Student: The binder covers a hydrophobic patch with a charged rim, formed by two helices and their connecting loop in an acyltransferase from Rothia nasimurium.

The target, possibly one domain of the enzyme, is: MGIKKSIILIKEYMTYSKFTANSQRWEVLNRRGYPNIQQSIIGHSLRLEGKNITIGEGVFINNDVYIECQAPVIIGDNTAIGPGTRILTATHDSSNPACRAGVVTHHGVQIGKGCWIGANVTILPGTVIGDGAVIGAGAVVTSSLPPHSLSVGIPAKKIKDLPL

The starting minibinder, 73 residues long, is: MNYTEIEKRLIEIARLLERTGNYGIEVIDVLDEIGDDEELQRIAIAFFEAKMNGEDTVEAVIRKIEEVKEARS

Folding the sequences together gives this model.
Amino acid sequence: MGIKKSIILIKEYMTYSKFTANSQRWEVLNRRGYPNIQQSIIGHSLRLEGKNITIGEGVFINNDVYIECQAPVIIGDNTAIGPGTRILTATHDSSNPACRAGVVTHHGVQIGKGCWIGANVTILPGTVIGDGAVIGAGAVVTSSLPPHSLSVGIPAKKIKDLPL
Amino acid sequence: MNYTEIEKRLIEIARLLERTGNYGIEVIDVLDEIGDDEELQRIAIAFFEAKMNGEDTVEAVIRKIEEVKEARS
């Protein structure tokens, strides 16, 4: 049997697969309980874990992006996010040596306007990326980064200022 | 040819997709209205499978509607 399960799977498939055009996916997400996603282009295979996400106008999210959003995730207008990037909001209290993955806590992430986040970037909980920042592919953002800068590496560090 | 209102809407969604390359957002509402109706679910599945296989979705929807109605007898 499983006809009811099939409709649930169709809705998931429609939302996240290539079935839906990248330019239409923001509207599909609005109808599926994400009212704070503005007109944007969102690639296939987006994974959202939580509901607390705001996506600004003109945002481009490439394919295979993973976003935890139990705490607020805000992506500012005109930001582009490369494929395979992960935005994390969950962490654990690590004070107990018998169980380092202790009580879960959630901390938001804020990405400014006009940013260029490279492919396969990992953004850790509680970080702020300033307006106009560029994050090199493969970087791990462990702390907040200044606006209008290029940052690279693990951990990501600013290597130069960008023009205004 | 005697289509129910939901079947007509599925056909029109398929026509919009074939004409424009994008389906109308109302397809989500149609899926909610289909709910637990197994025959309509099979028709909706045929629509999605045809799209993903690059086939004519209008033909697929109409064919599945006719198959479901024949099986009823």

What kind of evidence do we have?

Tutor: The structures and binding effects are all predictions, as none of these binders has been made or assayed. Each variant is compared with the working design, the best one so far.

Student: The first change is F to Y at position 48, in the binder's third helix. The phenylalanine touches target I10, M14 and F19.

Tutor: Predicted binding is about the same, so the starting design stays. Tyrosine keeps target I10 but exchanges M14 and F19 for Y13, perhaps an even trade.

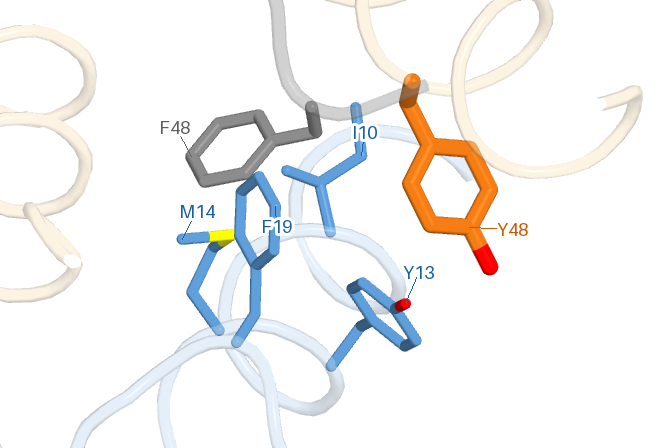
F to Y at position 48, with the old side chain gray, the new one orange, and target I10, Y13, M14 and F19 blue. In every panel, a dashed line is a polar contact in that particular model; only those that persist from model to model count as bonds in the text.

Student: What about I to F at position 28, in the second helix, where isoleucine meets target M14, V28 and R31?

Tutor: That is expected to help, and it enters the working design. The ring lies against target M14, T15, V28 and R32, probably filling the space between the target's helices more fully. Meanwhile, binder F48 loses target M14 and F19, while binder L17 and N22 reach F19.

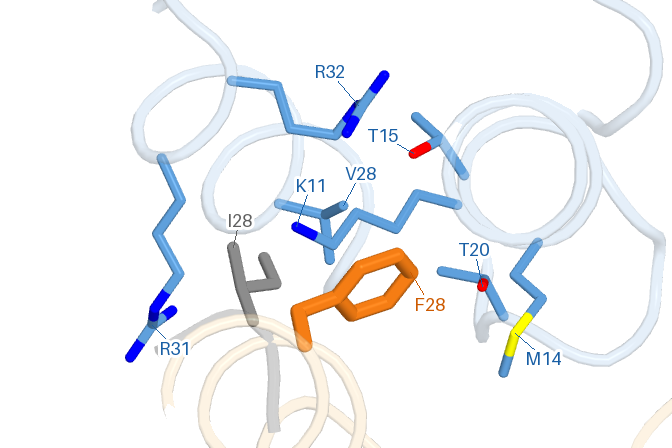
I to F at position 28, with target M14, T15, V28, R31 and R32.

Student: Binder I25, on the same helix, now touches target Q24, E27 and R31. How does I to E at position 25 fare?

Tutor: The modelled interaction gets weaker, so isoleucine stays. Glutamate forms a salt bridge with target R31 but also sits near the negative E27. That repulsion may outweigh the attraction.

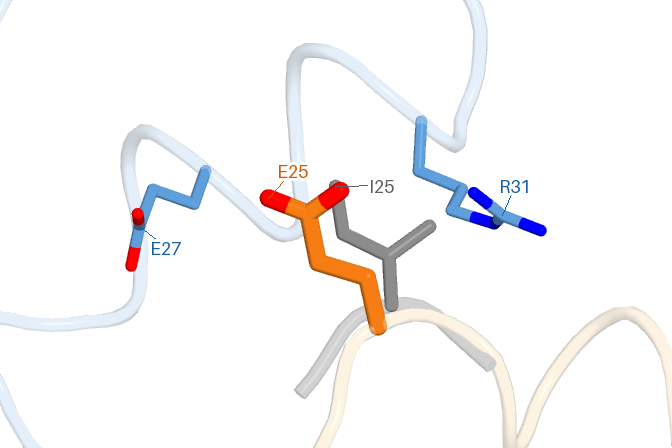
I to E at position 25, with target E27 and R31 and the old binder overlaid on the new pose.

Student: And L to Y at position 17? This first-helix leucine rests against target F19.

Tutor: The variant is predicted to bind far worse and is dropped. It cannot be placed reliably on the target, so its contacts are unknown. Tyrosine might be too bulky here, but that is a guess.

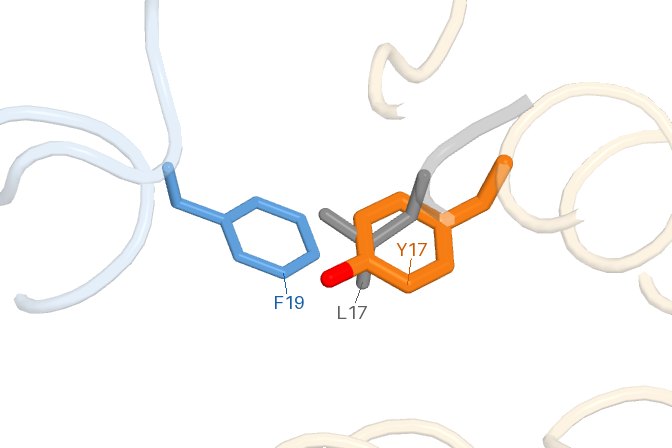
L to Y at position 17, beside target F19.

Student: Binder Y23, in a loop, touches target M14, F19 and T20, and hydrogen-bonds to S17 and the backbones of M14 and F19. What does Y to F at position 23 do?

Tutor: It is computed to be roughly neutral, and tyrosine stays. Phenylalanine keeps the packing with target M14 and F19 and the backbone bond to F19. The other hydrogen bonds vanish, suggesting that the hydroxyl adds little.

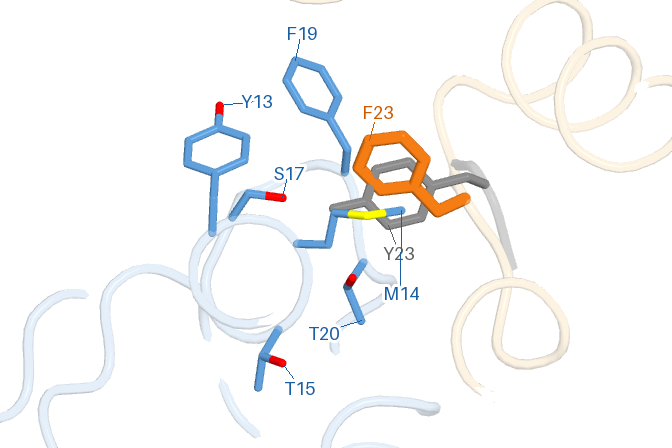
Y to F at position 23, with target M14, S17, F19 and T20.

Student: Take A to S at position 44, in the third helix. The alanine only grazes target I7.

Tutor: This is expected to hurt and is not kept. Serine is just as marginal against target I7, so that contact explains little. Its lower helix propensity could be the cost.

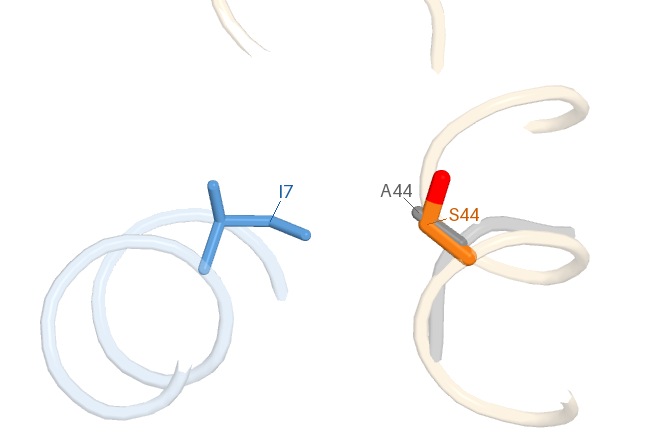
A to S at position 44, near target I7.

Student: Farther along that helix, binder K51 leans on target F19. What happens with K to W at position 51?

Tutor: The variant is predicted to bind worse, so lysine remains. Tryptophan reaches both Y13 and F19 on the target, but binder L17 and N22 lose F19, and N22 loses its hydrogen bond to the backbone of target A21. The large ring may disturb the fit around the target's loop.

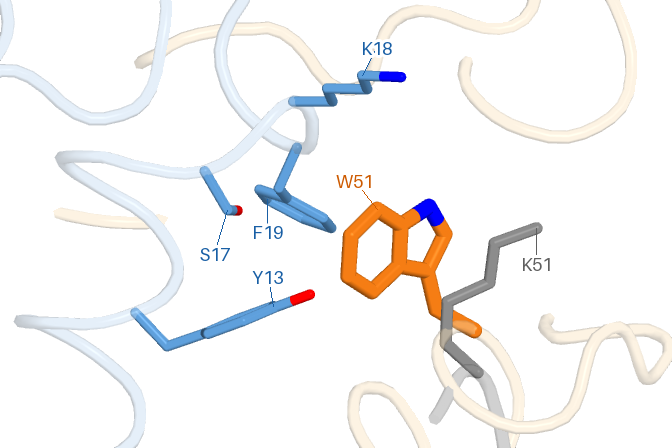
K to W at position 51, with target Y13, S17, K18 and F19.

Student: Suppose F to Y at position 48 is repeated with binder F28 present. Binder F48 now touches target I10 and Y13.

Tutor: Here the modelled interaction gets stronger, and Y48 joins the working design. It holds target I10 and Y13 and adds M14, although some contacts with the target's loop go. In the starting design this change gives up M14, so binder F28 seems to alter how the ring at 48 can sit.

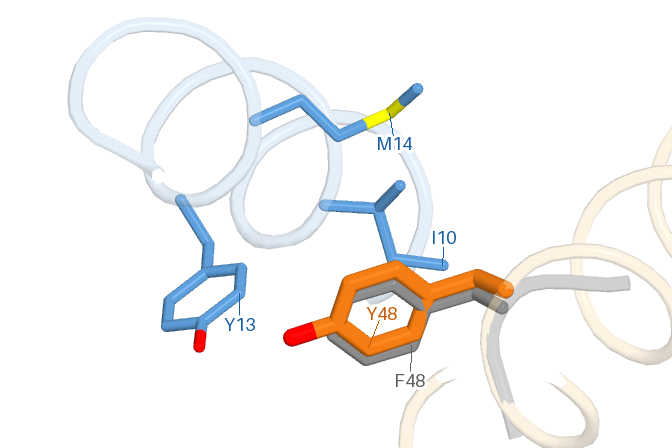
F to Y at position 48, with target I10, Y13 and M14.

Student: How about L to I at position 31? The leucine, in the second helix, lies against target K11 and M14.

Tutor: That is computed to be strongly unfavorable, and leucine stays. Isoleucine touches the same residues, so the contacts offer no clear explanation. Branching next to the backbone may suit this helical site poorly.

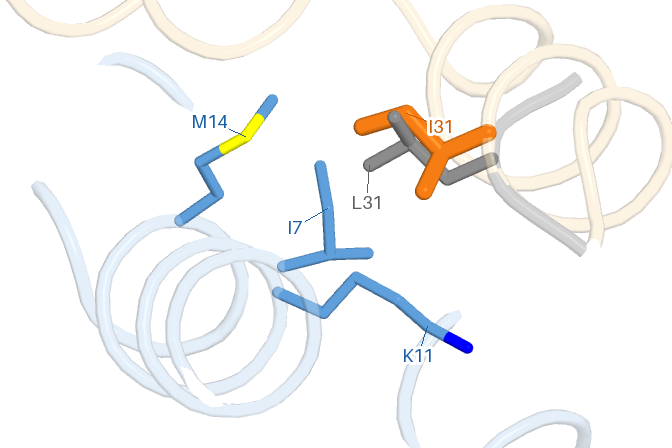
L to I at position 31, with target I7, K11 and M14.

Student: Binder I13, in the first helix, has no consistent contact with the target. What comes of I to A at position 13?

Tutor: This variant is predicted to bind better and becomes the working design. Alanine makes no lasting target contact either, so the interface does not account for the gain. It might favor the helix or alter how the binder's helices settle together.

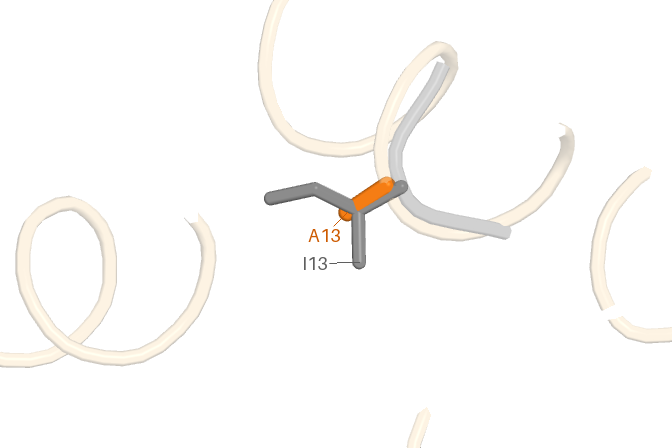
I to A at position 13, with no target residue near enough to draw.

Student: In this working design, binder I25 touches just target Q24. What does I to E at position 25 do here?

Tutor: It is expected to hurt badly and is again discarded. Glutamate still pairs with target R31 while lying close to E27. As before, the salt bridge apparently cannot pay for the neighboring like charge.

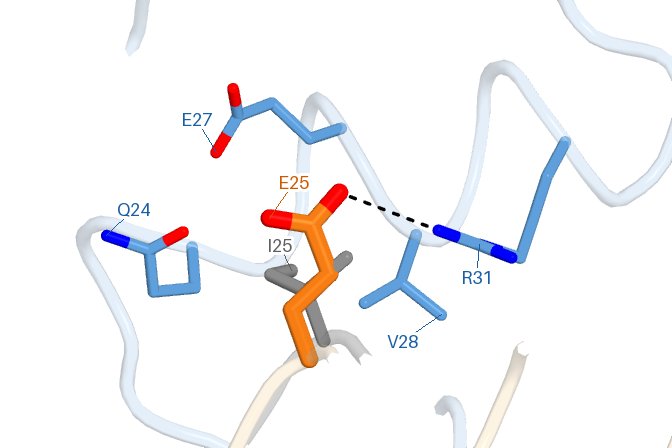
I to E at position 25, with target Q24, E27, V28 and R31.

Student: Consider F to D at position 28, where the ring contacts target M14, T15 and V28.

Tutor: The modelled interaction gets much weaker, so phenylalanine stays. Aspartate forms salt bridges with target R31 and R32, but the ring's contacts disappear, and binder V27 and L31 also lose target M14. Hydrophobic packing appears to matter more here than charge pairing.

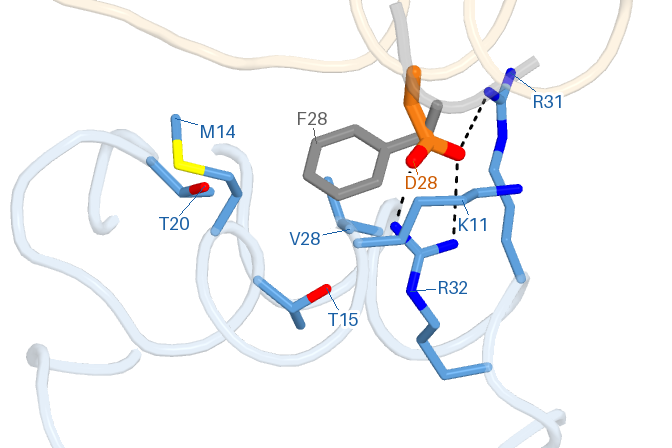
F to D at position 28, with target M14, T15, V28, R31 and R32.

Student: A helical turn away, binder D32 forms a salt bridge with target K11. What about D to R at position 32?

Tutor: The change is computed to be unfavorable and is left out. The arginine only brushes target K11. Losing the attraction between opposite charges is the likely cause.

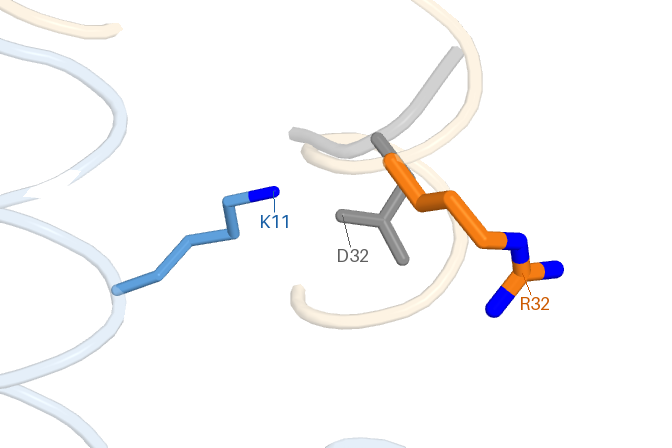
D to R at position 32, beside target K11.

Student: What of I to K at position 25, replacing the isoleucine next to target Q24?

Tutor: That variant is predicted to bind much worse and is set aside. Lysine touches target Q24 and E27 but brings its positive charge near R31. With opposite target charges flanking this site, either sign probably meets some repulsion.

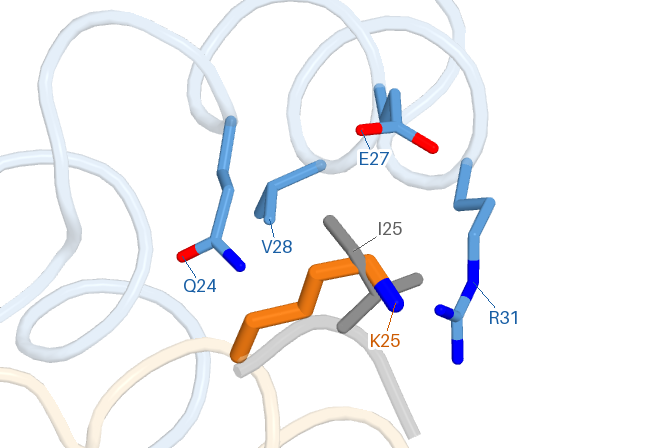
I to K at position 25, with target Q24, E27, V28 and R31.

Student: And I to F at position 25, starting from the same contact with target Q24?

Tutor: It is expected to hurt, so isoleucine remains. The ring spreads across target Q24, E27 and R31, but these are polar partners for an aromatic group. The site seems to prefer a smaller, uncharged side chain.

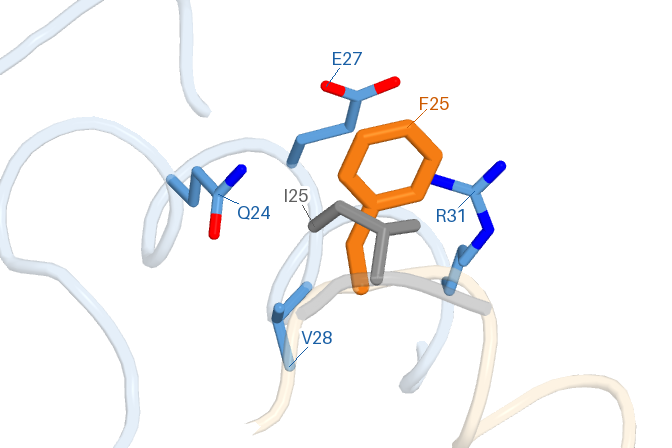
I to F at position 25, with target Q24, E27, V28 and R31.

Student: How does K to L at position 51 turn out? The lysine still lies against target F19.

Tutor: The modelled interaction gets far weaker, and lysine is retained. Leucine has no persistent contact with the target. Taken with the tryptophan variant, this suggests that a long, slender side chain reaches target F19 without crowding the loop, though lysine's charge may also matter.

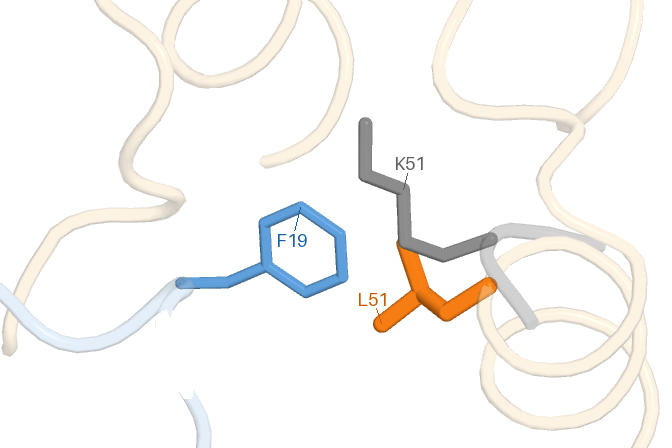
K to L at position 51, near target F19.

Student: What about F to I at position 28, restoring the original residue where the ring meets target M14, T15 and V28?

Tutor: The reversal is computed to be highly unfavorable, so F28 stays in the binder. Isoleucine touches only target R31, and the salt bridge from binder D36 to target K4 is lost. This supports the idea that the ring's reach secures the hydrophobic patch.

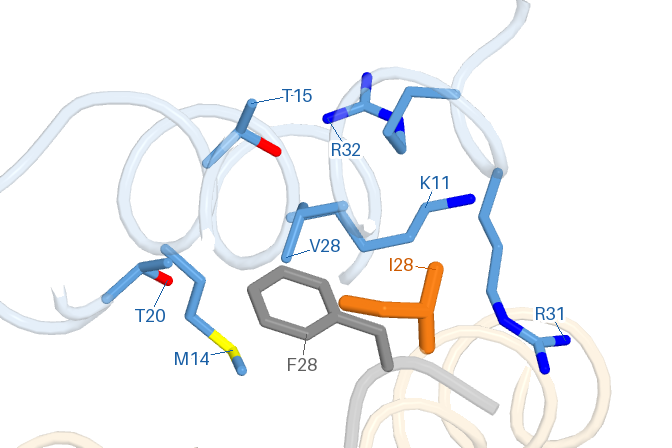
F to I at position 28, with target M14, T15, V28 and R31.

Student: Which design is best overall?

Tutor: The one combining I to F at position 28, F to Y at position 48 and I to A at position 13. It is predicted to bind far better than the start, with a confidently modelled interface.

Its sequence is: MNYTEIEKRLIEAARLLERTGNYGIEVFDVLDEIGDDEELQRIAIAFYEAKMNGEDTVEAVIRKIEEVKEARS

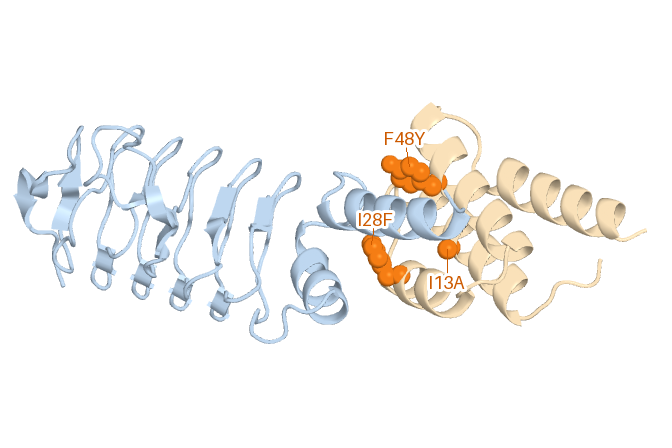
The whole final complex, with the target pale blue, the binder pale orange and the side chains that differ from the start as orange spheres.

Student: So what does this target want from a binder?

Tutor: The predictions favor hydrophobic cover around target M14, supplied by binder Y23, V27, F28, L31 and Y48. Position 28 does best with an aromatic ring, 31 with leucine over isoleucine, and 48 with tyrosine once F28 is present. Position 23 accepts tyrosine or phenylalanine. Binder Q41, R42 and I45 extend the cover along target I3, I7 and I10, though no variant probes them.

At the rim, they favor aspartate at 32 facing target K11, lysine at 51 against target F19, and compact, neutral isoleucine at 25. Binder D29 and D36 add salt bridges to target R31 and K4, respectively. Away from the interface, alanine is preferred to isoleucine at 13.

They argue against either charge or a ring at 25, tyrosine at 17, serine at 44, arginine at 32, tryptophan or leucine at 51, and trading the hydrophobic packing at 28 for salt bridges.